The target is the molybdopterin synthase sulfur carrier subunit from Dacini: MSCVAEDNLVEVKVLFFAKAREISGLSSTTFITEQHIHVSKLLNQICQKFAVDSIRDSCVIAINECYCDNLVNLQEGDEVAIIPAISGG

The starting binder is a nanobody, numbered sequentially rather than by an antibody scheme: QVQLVESGGGLVQAGGSLKVSCAASGRASRINVMAWFRQAPGKEREFVSGIRKDGSTYYADSVKGRFTISRDNTKNTVSLQMDSLKPEDTAVYYCAADLNVPIGIEYSEVYDYWGQGTQVTVSS

Predicted structure:
Amino acid sequence: MSCVAEDNLVEVKVLFFAKAREISGLSSTTFITEQHIHVSKLLNQICQKFAVDSIRDSCVIAINECYCDNLVNLQEGDEVAIIPAISGG
Amino acid sequence: QVQLVESGGGLVQAGGSLKVSCAASGRASRINVMAWFRQAPGKEREFVSGIRKDGSTYYADSVKGRFTISRDNTKNTVSLQMDSLKPEDTAVYYCAADLNVPIGIEYSEVYDYWGQGTQVTVSS
Repeated sequence: MSCVAEDNLVEVKVLFFAKAREISGLSSTTFITEQHIHVSKLLNQICQKFAVDSIRDSCVIAINECYCDNLVNLQEGDEVAIIPAISGG
Repeated sequence: QVQLVESGGGLVQAGGSLKVSCAASGRASRINVMAWFRQAPGKEREFVSGIRKDGSTYYADSVKGRFTISRDNTKNTVSLQMDSLKPEDTAVYYCAADLNVPIGIEYSEVYDYWGQGTQVTVSS
């Protein structure tokens, strides 16, 4: 089993909406993470660091207003939105 | 990405003082928060003190007024000056760091980087 090489780090802007904003107490924050990252890992990191674990399974990520659920290539200054699922629809 | 090495632990008599230090290497300039945790035999790891890159400091109630955390951002080192030591301060002291400013800096699970620890023993 080979070790994964370390990736470049990028700083993104995380935006918290609805319940995520209420629970974290933040509307936005900066976040340093891996440039090449799976959306599920990114969501886990953000929820763990900013105290929104309780709603993690109901949240989706939008990056620069595009919904993603796979591997992404982040750029410096990208906007990463944490959006709780809307009950009812 | 970041390696942490503690130093300065040892044996000291109750009422005495000791300073522990932690040097960060690798991509250490990206570190935003550094913290000290400790673990006594048979106990859970507990938060001692933390310091952000902007100089904001945090202390557990049990050490407030006795311990002083400081940080040198140019050398990427954090130090913990421990005064008025008590036998219950005996523990392995761990340096921890994170690139971000997590909510709940007193929780060990929010830190990505850890040192191997340095033993502090306070004798009566």

The site has two parts. On the target's strands, L9, F31 and I32 offer a hydrophobic patch, with the acidic loop residues E6 and D7 nearby. The other part comprises the target's helical residues S24, Q48, K49 and F50, along with loop residue A51. The nanobody's CDR1 lies at the first part, while CDR3 spans both. All structures and effects described here come from comparing computed models, not from measurements.

## Round 1

The edits are R27N and R30E in CDR1 and I103R in CDR3. R27 hydrogen-bonds to the backbone of target D7 and touches target L9, while R30 rests against target I32. I103 contacts target S24, F50 and A51 and forms a backbone hydrogen bond with target K49.

The combination is predicted to destabilize the complex greatly and is discarded. No reliable binding mode emerges, so the cause is uncertain, though new charges beside hydrophobic surfaces may contribute.

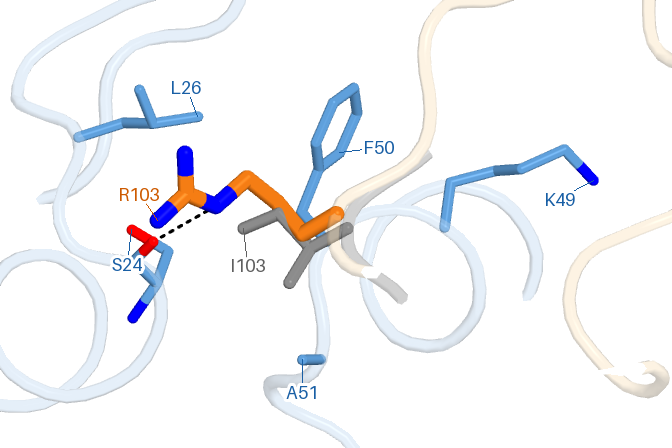
I103R near target S24, K49, F50 and A51, with the old side chain gray, the new one orange and target residues blue. Only one of the repeated predictions is pictured each time, with dashes for its possible hydrogen bonds; the description keeps to bonds found in a majority of the models.

## Round 2

I103T shortens the side chain beside target F50, and D112Y replaces a CDR3 aspartate that forms a salt bridge with target K49.

Predicted affinity is far lower, and the starting design stays. The model cannot place this variant with confidence. Tyrosine cannot preserve the salt bridge, which is one plausible explanation.

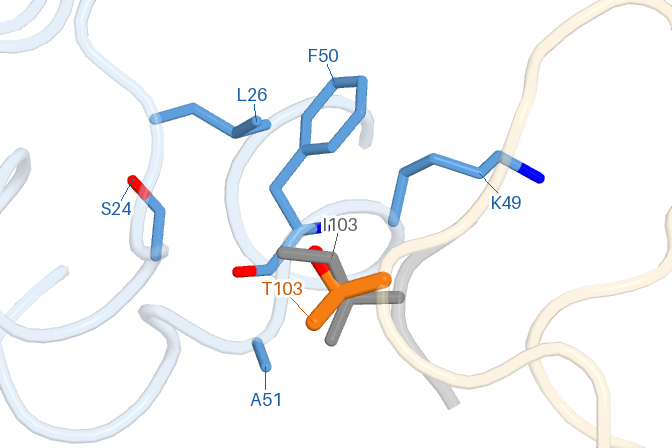
I103T near target S24, K49, F50 and A51.

## Round 3

R30Y changes the arginine lying against target I32. It comes with S56T, at a CDR2 position with no lasting target contact.

The pair is predicted to be beneficial and is carried forward. Y30 touches both target L9 and I32, and the binder's R27 gains a salt bridge with target E6. A broad ring probably covers this hydrophobic patch better than arginine, although S56T may also contribute.

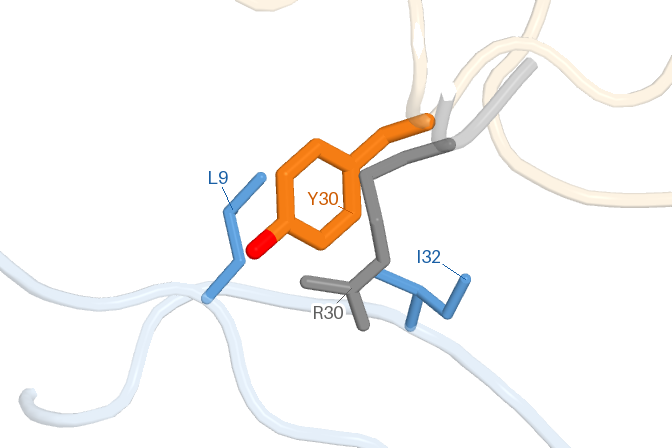
R30Y beside target L9 and I32.

## Round 4

CDR3 receives I103S, G104H and E109D. I103 contacts target S24, F50 and A51, G104 makes no regular contact, and the backbone of E109 hydrogen-bonds to target Q48.

Together they are predicted to stabilize the complex, giving a new best design so far. S103 keeps the backbone bond to target K49 and the contact with F50 but loses the other two. H104 grazes target A51, and D109 retains the bond to Q48. These contacts do not explain the gain.

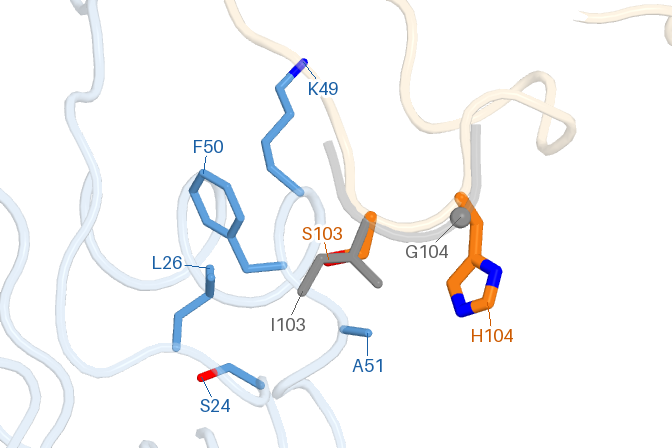
I103S and G104H near target S24, K49, F50 and A51.

## Round 5

Y30F removes the hydroxyl from the ring covering target L9 and I32. P102G replaces a CDR3 proline that now only brushes target K49.

The result is predicted to be strongly deleterious and is dropped. The binder's placement becomes uncertain. Glycine may loosen a loop that proline held in shape, but a role for the hydroxyl cannot be excluded.

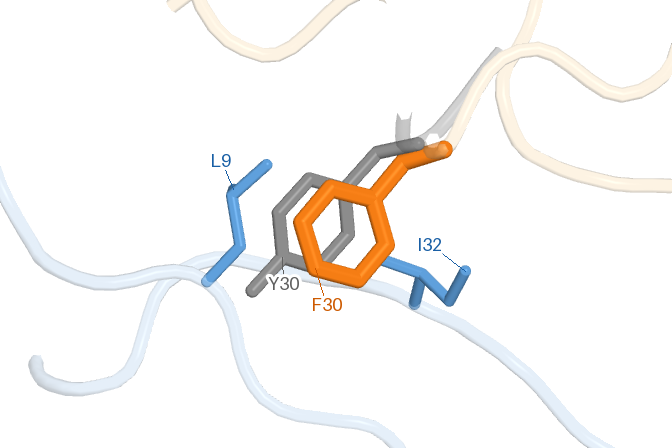
Y30F beside target L9 and I32.

## Round 6

This round combines R27W, Y30A and S103Y. R27 contacts target D7 and L9, Y30 covers target L9 and I32, and S103 sits against target F50.

Predicted affinity is lower, so none is kept. W27 preserves the old contacts and adds target E34, and Y103 adds target A51, but A30 hardly reaches the hydrophobic patch. That lost coverage may outweigh the additions.

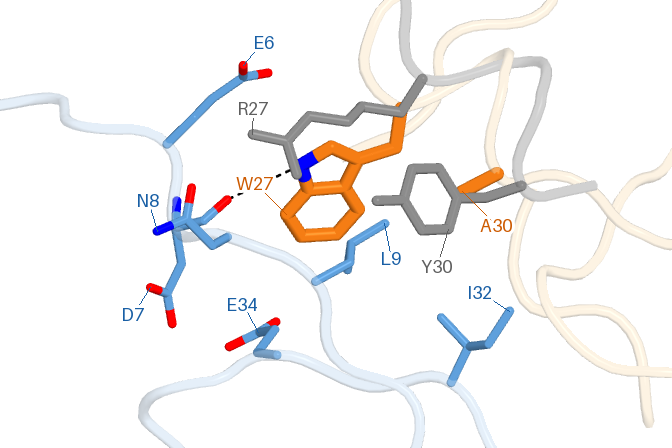
R27W and Y30A near target E6, D7, L9, I32 and E34.

## Round 7

L99F enlarges a CDR3 side chain nestled against target L9 and I32, while S103E puts an acid at the position beside target F50.

The complex is predicted to be greatly destabilized, and the variant is set aside. It has no dependable bound arrangement. The ring may crowd the patch, or the carboxylate may be costly to bury.

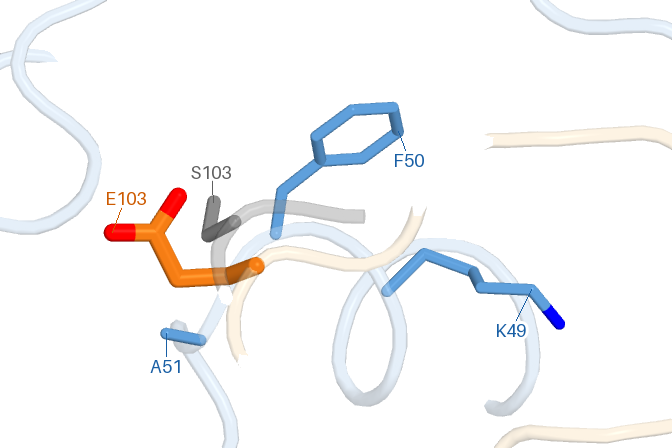
S103E near target K49, F50 and A51.

## Round 8

Y30N replaces the ring over target L9 and I32. N100E alters a CDR3 residue that touches target F31 and I32 and hydrogen-bonds to the I32 backbone.

Predicted affinity falls sharply, and both edits are rejected. The model finds no convincing placement. Asparagine offers little hydrophobic cover, and glutamate lacks an amide's ability to donate a side-chain hydrogen bond, so either could be responsible.

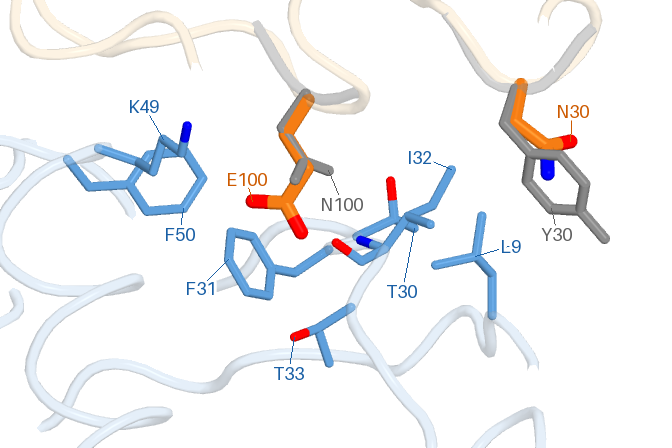
N100E and Y30N, overlaid on the earlier design's pose, near target L9, F31 and I32.

## Round 9

R27N, N100S and P102G each shorten a side chain. R27 and N100 bond to the backbones of target D7 and I32, respectively, and P102 lightly touches target K49.

This set is predicted to be highly deleterious and is not retained. The binding mode is unresolved. Shorter side chains may fail to reach their partners, and glycine could add unwanted flexibility.

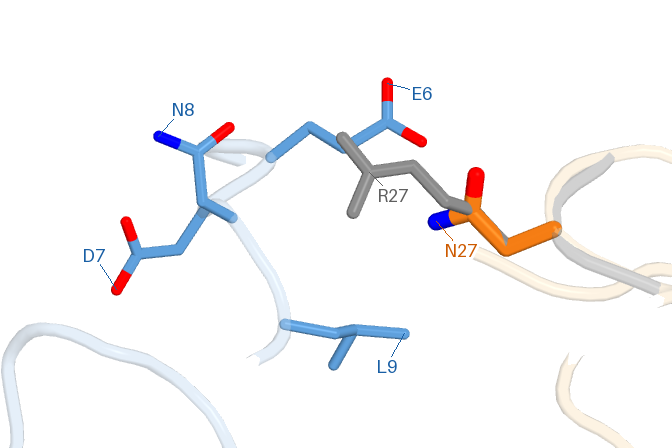
R27N, overlaid on the earlier design's pose, near target E6, D7, N8 and L9.

## Round 10

V101I and S103W add bulk in CDR3. V101 skims target F50, while S103 contacts it and bonds to target K49 through the backbone.

Predicted affinity is much lower, leaving the round 4 design in place. Yet I101 still skims F50, and W103 keeps the old contacts while adding target A51. The contacts offer no explanation, though the extra bulk might strain the loop.

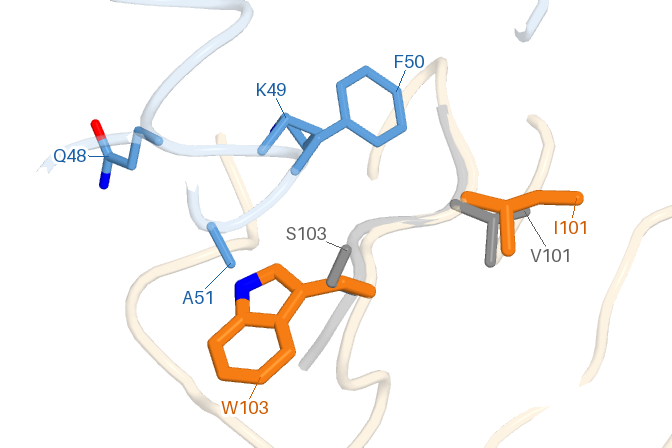
S103W and V101I near target Q48, K49, F50 and A51.

## Round 11

V33I changes a CDR1 residue with no persistent target contact, and S103L replaces the serine beside target F50.

These edits are predicted to stabilize the complex and are adopted. I33 makes no regular contact either, whereas L103 reaches target S24 while keeping the F50 contact and the K49 backbone bond. Leucine plausibly fills this partly nonpolar space well, though I33 could help indirectly.

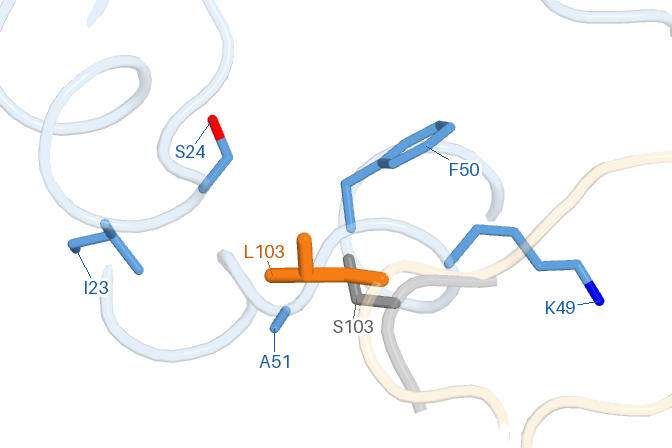
S103L near target S24, K49 and F50.

## Round 12

Y30T shrinks the residue covering target L9 and I32, and D112E lengthens the acid paired with target K49.

The pair is predicted to be deleterious and is discarded. T30 touches only L9, and E112 loses the salt bridge, although the binder's N100 and P102 now lean against K49. Both losses may matter, and the second suggests that charge pairing here depends on side-chain length.

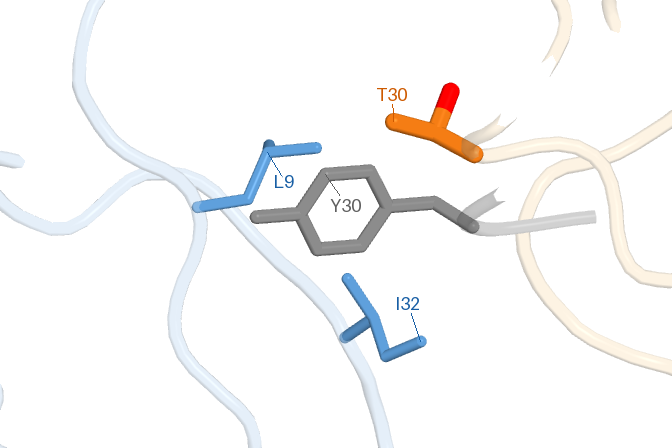
Y30T beside target L9 and I32.

## Round 13

N32S changes a CDR1 residue that grazes target I32. L103Q puts a polar amide in place of the leucine against target S24 and F50.

Predicted affinity is lower, so the round 11 design stays. S32 loses its slight contact. Q103 gains a hydrogen bond to the backbone of target S24, keeps the K49 bond and touches target F50 and A51. The new bond may not repay the cost of stripping water from the amide.

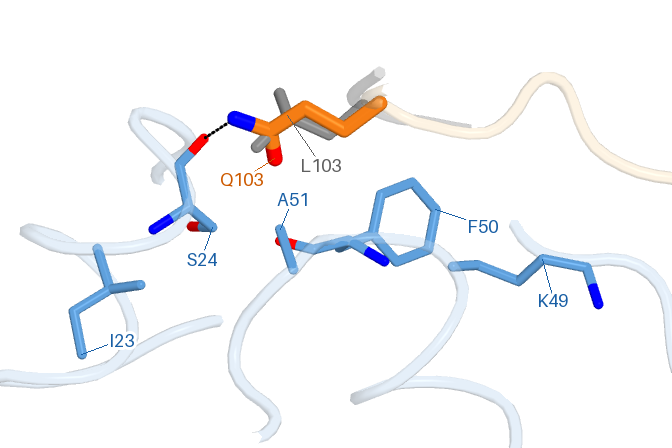
L103Q near target S24, K49, F50 and A51.

## Round 14

Y30W enlarges the ring over target L9 and I32, and Y107R changes a CDR3 residue with no sustained target contact.

The combination is predicted to be beneficial and becomes the best design so far. W30 touches the same two residues, while R107 finds no regular partner. The larger indole may cover the patch more fully, but its effect is not isolated.

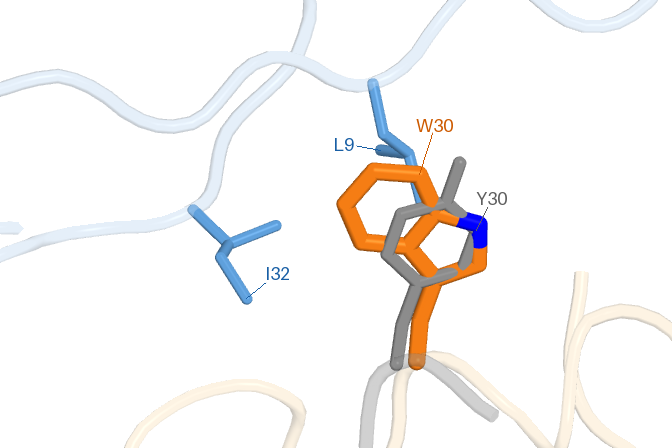
Y30W beside target L9 and I32.

## Round 15

CDR3 receives D98E, L99T and Y111M. D98 forms a salt bridge with target K49, L99 lies against target L9 and I32, and Y111 brushes K49.

The edits are predicted to destabilize the complex severely and are dropped. E98 keeps the salt bridge and the binder's P102 moves against K49, but T99 only grazes I32 and M111 loses contact. The binder's R27 also loses its bond to target D7. Poorer hydrophobic packing at position 99 is a likely contributor.

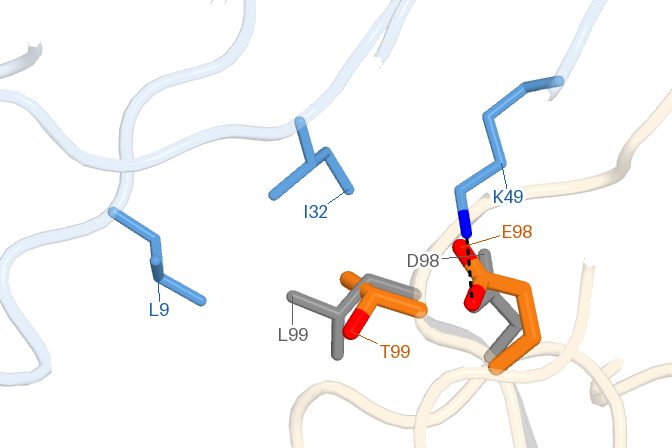
D98E and L99T near target L9, I32 and K49.

## Round 16

W30L replaces the indole over target L9 and I32, and G55L adds a side chain at a CDR2 position with no consistent target contact.

Predicted affinity is lower, and neither edit is kept. L30 makes only glancing contact with the patch, and L55 gains no partner. Hydrophobicity without sufficient reach seems inadequate at position 30, though losing the glycine may also affect CDR2.

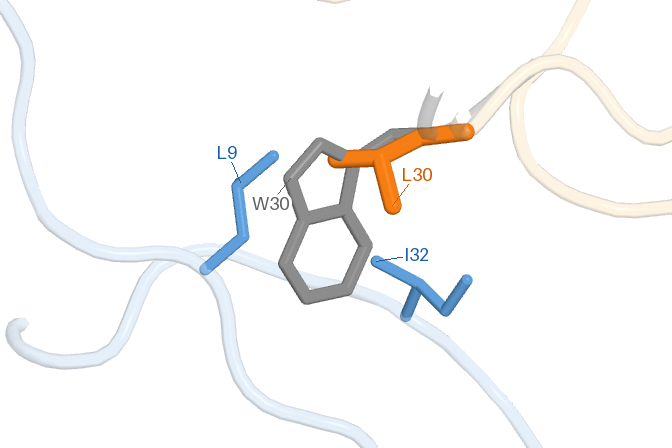
W30L beside target L9 and I32.

## The final design

The best design overall comes from round 14 and carries R30W, V33I, S56T, I103L, G104H, Y107R and E109D. Its interface is modelled with confidence, and its predicted affinity is far higher than the starting design's.

Final sequence: QVQLVESGGGLVQAGGSLKVSCAASGRASWINIMAWFRQAPGKEREFVSGIRKDGTTYYADSVKGRFTISRDNTKNTVSLQMDSLKPEDTAVYYCAADLNVPLHIERSDVYDYWGQGTQVTVSS

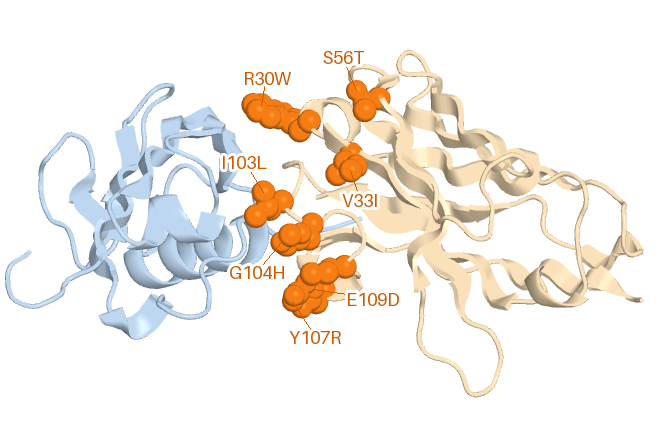
The final complex, with the target pale blue, the binder pale orange and side chains that differ from the start as orange spheres.

## What this target wants

The predictions favor broad hydrophobic cover over target L9 and I32, supplied by tryptophan or tyrosine at binder position 30 and leucine at 99. Alongside them, the binder's N100 bonds to the backbone of target I32, and its R27 engages target E6 and D7.

Target K49 organizes the other part of the interface. It forms salt bridges with the binder's D98 and D112 and hydrogen bonds with the backbone at 103 and 110, while the backbone at 109 bonds to target Q48. At 103, the predictions favor leucine against target S24 and F50, although serine is tolerated.

They disfavor variants with small or acidic residues at 30, charges or large rings at 103, glycine at 102, or replacements of R27, L99, N100 or D112. Because every edit is tested in combination, these preferences remain inferences from the overall pattern.